# A nanobody against a Prevotella leucine-rich repeat protein

The target was a leucine-rich repeat protein from Prevotella sp.

Target sequence: METIDNGAFACSRIEQINIPSHIKTIGLSAFRNTGLKSLVIEKSDDDSEKCMICRQAFKHCMQLKKVYLSKNVCLNDDTVFSDCPVLKTIEFDNPEVACK

Starting nanobody, numbered sequentially: QVKLEESGGGLVQAGGSLRLSCAASGSTSGIEDIGWFRQAPGKEREFVADITLSTGSTYYADSVKGRFTIYRDNYKNTVYLQMNSLKPEDTAVYYCNAVDLRDMKEYWGQGTQVTVSS

Predicted structure:
């Protein structure tokens, strides 16, 4: 599985998830309005592996505090983490990799 | 099917104001967010602002914070973007966008031109 479909976990009670490095797409609103407290996108040794995080993928994650992103993660736009009121830290493996 | 219709664009001098409107029609019961993107010539489309209809929560791009205000009327089918202290850099085609959580799709309007002269 290389894609987490649009809305796949929206409004679910999920509190933790580690997203495997082979996931290439996290769809529109895929984790919107979830109970996530932390997010880890697992590191890949293969620099050619890229993960696109689509619009509003983590919008309204009211408990999300920490996000760790691998160097190959691309954020589609400013809406990916919109309305995450307790989000304090987004950490990147390599700060030059976050695309638009 | 959702149809979005923008209005309110035009030509204005720097420092001036405009109000854009986006009217949603059709099968609107699943729409959760209405917002605005803009695209200047030769640039990629960029997010401006949105409002979540169920909560009234708003979110703004850093480039427009403090100058633009997004709000809805009491009937929920029309969203406005009040644009104050306009700069030439705000010149773009402004597109209304809606996110529908029942069908997990987004919908786009046809765009309205905003031109800010120096």
């Amino acid at each position: 599985m290389e894609t987490i479909d649009n809305g796949a976990f929206a409004c679910s009670r999920i509190e933790q998830i580690n997203i495997p490095s082979h996931i290439k797409t996290i769809g529109l609103s895929a984790f919107r309005n979830t109970g996530l407290k932390s997010l880890v996108i697992e590191k890949s040794d293969d620099d050619s592996e890229k993960c696109m995080i689509c619009r509003q993928a983590f919008k309204h994650c009211m408990q999300l505090k920490k996000v760790y992103l691998s160097k190959n993660v691309c954020l589609n736009d400013d809406t990916v983490f919109s309305d995450c009121p307790v989000l304090k830290t987004i950490e990147f493996d390599n700060p030059e990799v976050a695309c638009k | 099917q959702v149809k979005l219709e923008e209005s309110g664009g035009g030509l204005v001098q720097a420092g001036g104001s405009l109000r854009l409107s986006c009217a949603a029609s059709g099968s609107t019961s699943g729409i959760e967010d209405i917002g605005w993107f803009r695209q200047a010539p030769g640039k990629e489309r960029e997010f401006v602002a949105d409002i979540t209809l169920s909560t009234g929560s708003t979110y703004y791009a850093d480039s427009v914070k403090g100058r633009f205000t997004i709000y809805r009327d009491n009937y929920k089918n029309t969203v406005y973007l009040q644009m104050n202290s306009l700069k030439p850099e705000d010149t773009a085609v402004y597109y209304c966008n809606a996110v529908d959580l029942r069908d997990m799709k987004e919908y786009w309007g046809q765009g309205t031109q905003v031109t800010v002269s120096s």

All structures and binding outcomes here are computational predictions, not measurements.

## CDR2 and the basic patch

The first design was E32Q+T52K+S57N. Binder E32 grazed target R32, T52 hydrogen-bonded to target K59 and H60, and S57 to target D83. With these mutations in place, predicted binding fell sharply. No reliable pose emerged. A lysine beside target K59 may have been repelled, though no mutation was tested alone.

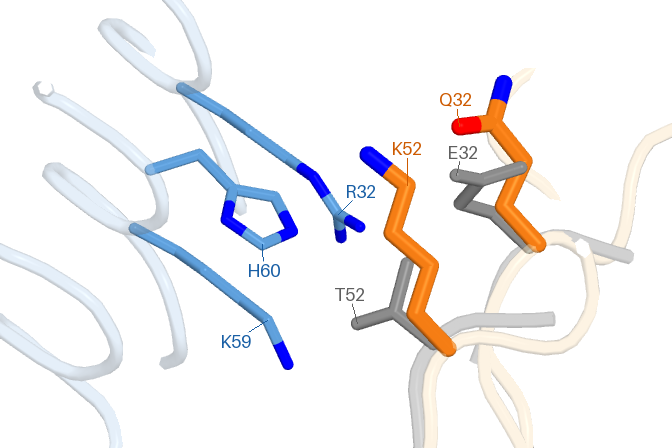
T52K and E32Q near target R32, K59 and H60, with old side chains gray, new ones orange and target residues blue. These views use one predicted model apiece and draw its polar contacts as dashes; only those that persist from model to model count as bonds in the text.

D33E+D50Y altered the binder's salt bridges, from D33 to target R32 and K59 and from D50 to K59. It yielded a binder expected to grip far less firmly than the running best, still the starting design. The model could not place it with confidence. Lengthening one acid and replacing the other with a ring plausibly disrupted the charge pairing.

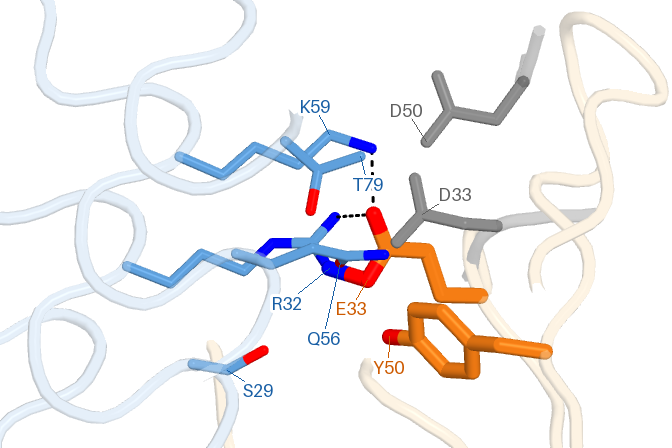
D33E and D50Y near target R32, Q56 and K59.

T52D+L101I changed the threonine bonded to target K59 and H60, and the CDR3 leucine resting on target R32. The pair was predicted to be strongly affinity-reducing, and the pose was uncertain. Aspartate might seem suited to a neighboring lysine, and the contacts did not explain the loss.

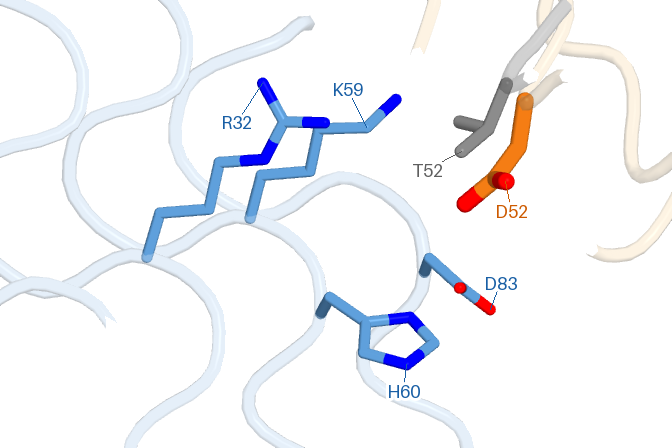
T52D near target K59, H60 and D83.

S57H+Y59T replaced the serine bonded to target D83 and the tyrosine lying against target D78 and S82. Relative to the running best, it raised predicted affinity, and both mutations were carried forward. Binder H57 packed on target D83, and T59 on target T79 and S82. Framework F47 gained contact with target D77, while binder V99 left target Q56. The smaller residue at 59 may have let this face settle differently.

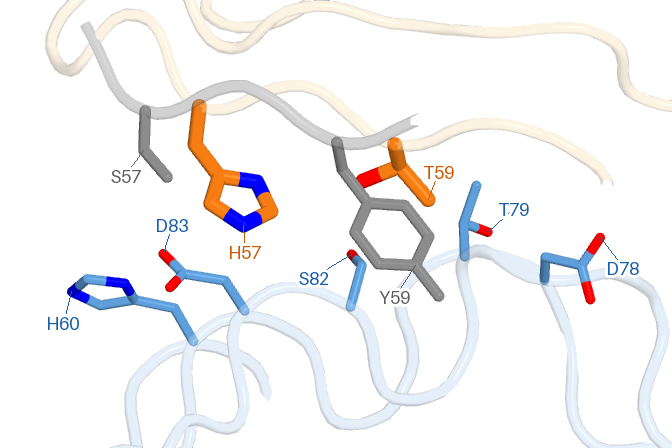
Y59T and S57H near target D78, T79, S82 and D83.

## CDR3 and the target's arginines

In L101Y+E106Q, the original leucine packed on target R32 and the glutamate formed a salt bridge with target R55. All told, the variant was modelled to bind much more weakly than the running best. It had no dependable pose, perhaps because of the lost charge, the bulky ring or both.

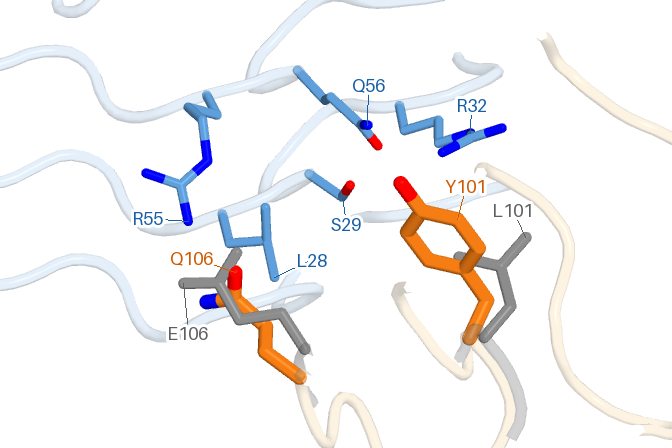
L101Y and E106Q near target S29, R32 and R55.

H57K+V99F+M104I changed residues that touched target D83, L28 and G7, respectively. With these mutations, the predicted grip was far worse, and the binder's placement was unresolved. Phenylalanine may have crowded the space that valine filled, but the other changes could equally have been responsible.

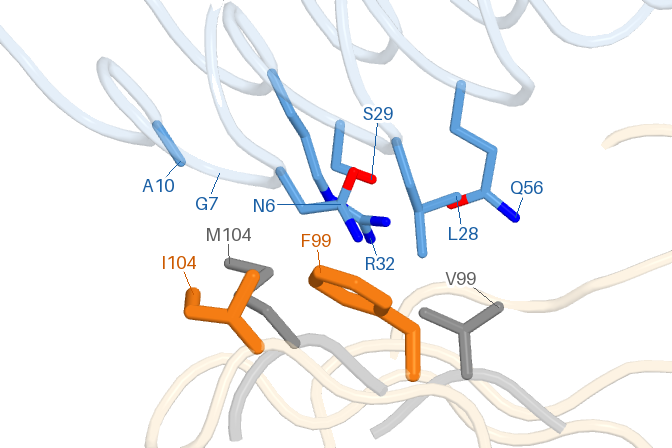
M104I and V99F near target N6, G7, L28 and Q56.

## The acidic center

D33L alone removed the CDR1 carboxylate paired with target R32 and K59. With leucine in place, computed binding dropped steeply, leaving no credible pose. Leucine is close to aspartate in size and branching, so the loss pointed to a need for polarity or charge.

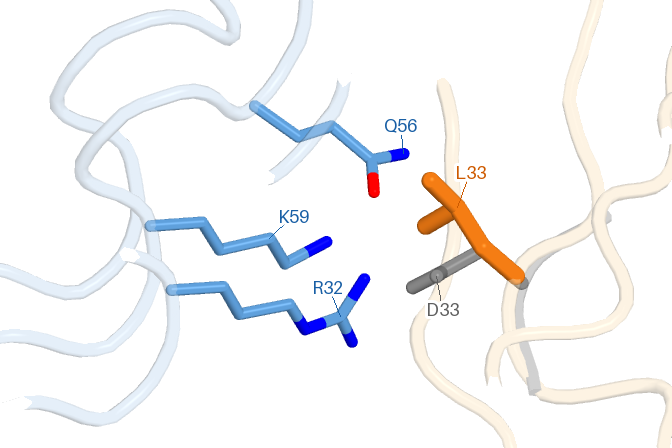
D33L near target R32, Q56 and K59.

D33Q+D50N+T52N put amides in place of the aspartates bridging to target R32 and K59 and the threonine bonded to K59. It yielded a binder predicted to hold far less firmly than the running best. No convincing complex formed. Amides can hydrogen-bond, but probably could not offset the target's clustered positive charge.

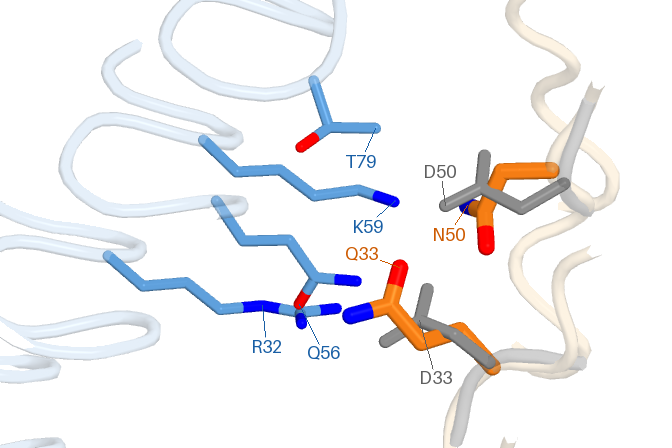
D33Q and D50N near target R32, Q56 and K59.

D33S+L101G+E106Q removed the binder's salt bridges from 33 to target R32 and K59 and from 106 to target R55, along with leucine's packing on R32. The computed effect was strongly affinity-reducing, with no trustworthy pose. Weakening the hold on both target arginines at once was a likely cause.

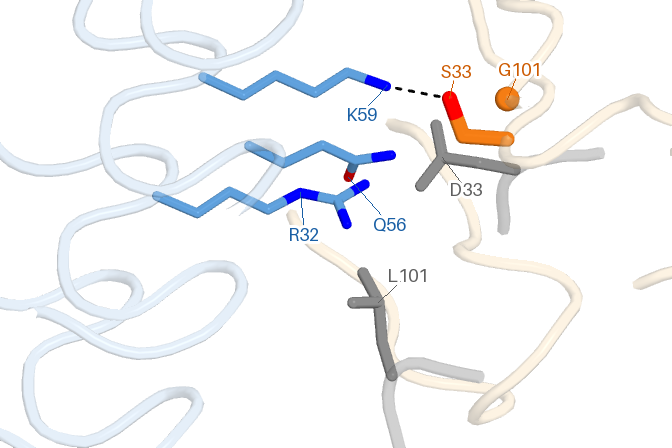
D33S and L101G near target R32, Q56 and K59.

## The CDR3 loop and the target's N-terminal edge

In L101M+R102S+M104L, binder L101 had touched target R32, R102 had no lasting contact, and M104 had touched target G7. Against the running best, the combination raised predicted affinity, and all three mutations were kept. Binder M101 lay across target S29 and R32, while L104 packed on target N6 and G7 and made a backbone hydrogen bond to N6. Binder S102 remained out of steady contact, and V99 regained target Q56. A closer loop fit or less positive charge near a basic surface may have helped, but their shares could not be separated.

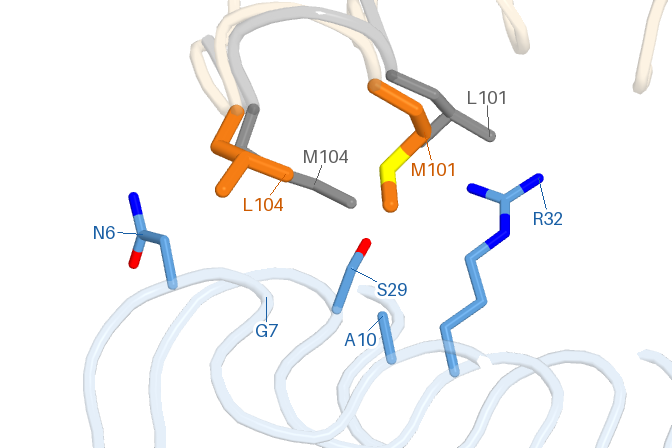
M104L and L101M near target N6, G7, S29 and R32.

D33S+L104F changed the aspartate, now bonded to target Q56 as well as R32 and K59, and the leucine at target N6 and G7. Overall, the variant was predicted to bind more weakly than the running best. Binder S33 kept the hydrogen bond to Q56 but lost the salt bridges. Binder F104 extended its packing to target A10 but lost the backbone bond, and binder T55 met target H60. The added packing apparently did not repay the lost polar interactions, although this complex held together without D33.

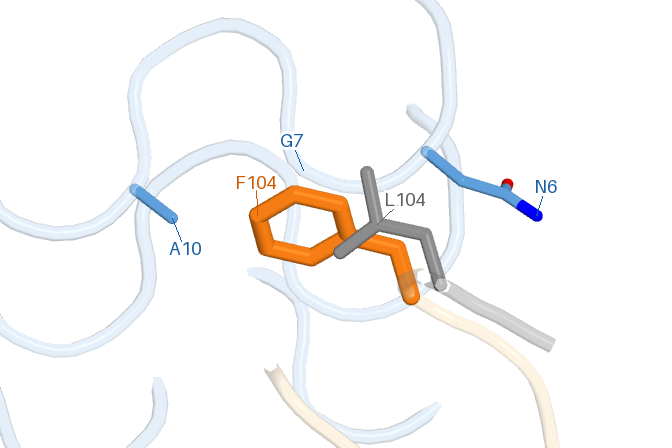
L104F near target N6, G7 and A10.

## CDR1 position 33

D33M replaced the acid engaging target R32, Q56 and K59 with a flexible, nonpolar chain. With it, the binder was expected to grip far worse, and no pose was well supported. Flexibility seemed no substitute for charge pairing.

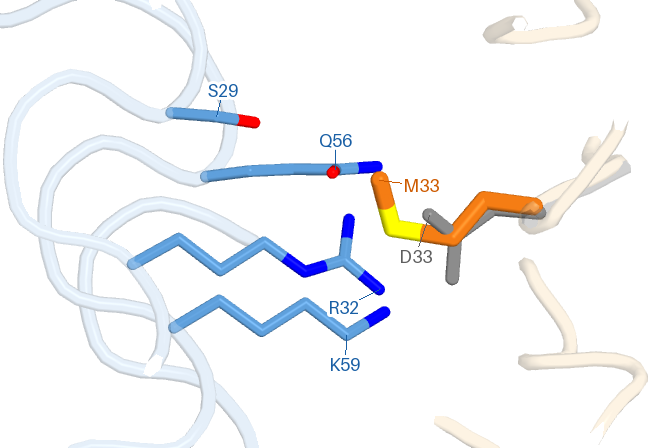
D33M near target R32, Q56 and K59.

D33N neutralized the same residue, between target R32, Q56 and K59, while preserving its shape. With asparagine in place, predicted binding fell markedly, and the docking was again uncertain. This was the clearest sign that the negative charge itself mattered.

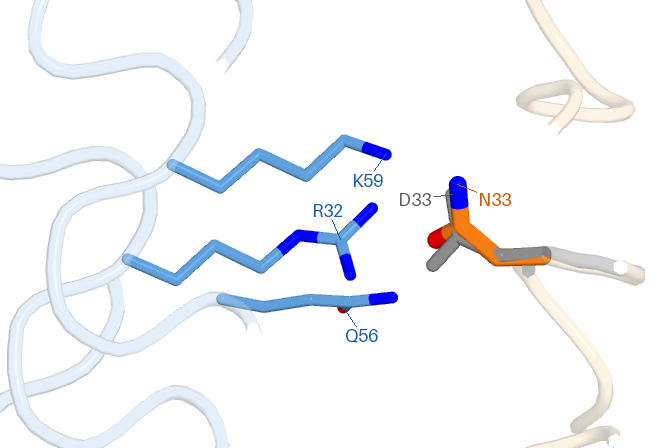
D33N near target R32, Q56 and K59.

## The surfaces around target R55 and K59

N97S shortened a CDR3 residue that had initially hydrogen-bonded to target R55 but had no steady contact in the running best. It yielded a binder predicted to grip far more firmly, and was carried forward. Binder S97 hydrogen-bonded to R55, V99 now packed against that arginine too, and contact with target D77 passed from binder F47 to F37. The smaller side chain probably made room for the arginine while still offering it a polar partner.

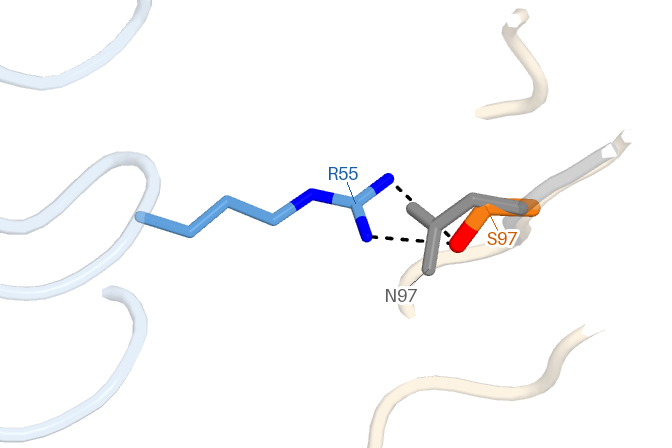
N97S near target R55.

D33Y+D50Y+T59L replaced the aspartates serving target R32, Q56 and K59, and the threonine on target S82. The set was predicted to be strongly affinity-reducing relative to the running best. Its pose could not be established, plausibly because bulky neutral rings had displaced the acids facing target K59.

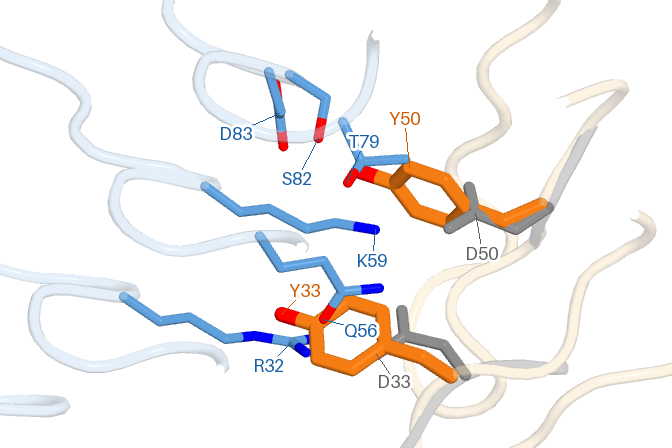
D50Y and D33Y near target R32, Q56 and K59.

A98W+M101Y enlarged an alanine that only brushed target R55 and the methionine lying on target S29 and R32. With the running best as baseline, it greatly lowered predicted affinity and gave no reliable pose. Either ring may have crowded the interface. Tyrosine at 101 had fared poorly before, but was never tested alone.

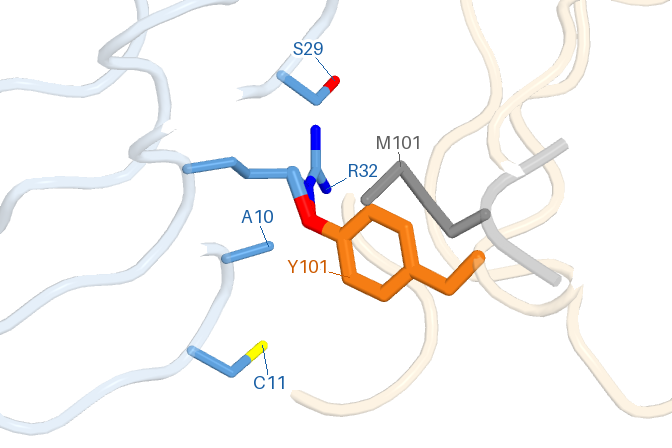
M101Y near target A10, S29 and R32.

## The whole interface

The best design combined S57H+Y59T+N97S+L101M+R102S+M104L. It had a confidently modelled interface and was predicted to bind far better than the starting nanobody.

Final sequence: QVKLEESGGGLVQAGGSLRLSCAASGSTSGIEDIGWFRQAPGKEREFVADITLSTGHTTYADSVKGRFTIYRDNYKNTVYLQMNSLKPEDTAVYYCSAVDMSDLKEYWGQGTQVTVSS

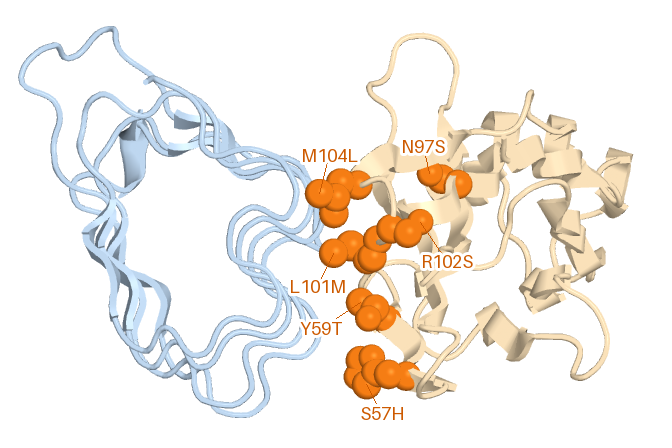
The final complex, with the target pale blue, the binder pale orange and side chains that differ from the start as orange spheres.

The predictions favored acids facing the target's basic residues: binder D33 against R32 and K59, D50 against K59, and E106 against R55. The evidence was firmest for D33, since the others were only changed in combination. Target R55 was best served by a small hydrogen-bonding serine at binder 97, with F37 and V99 packed alongside.

Around this center, the favored design used moderate nonpolar side chains, with M101 on target S29 and R32 and L104 on target N6 and G7. In CDR2, T52 and H57 hydrogen-bonded to target K59 and D83, and compact T59 rested on target S82, beside framework F47 on target T79. The predictions argued against neutralizing the acids and, less certainly, against charged residues at binder 52 or aromatic rings at 50, 98, 99, 101 and 104.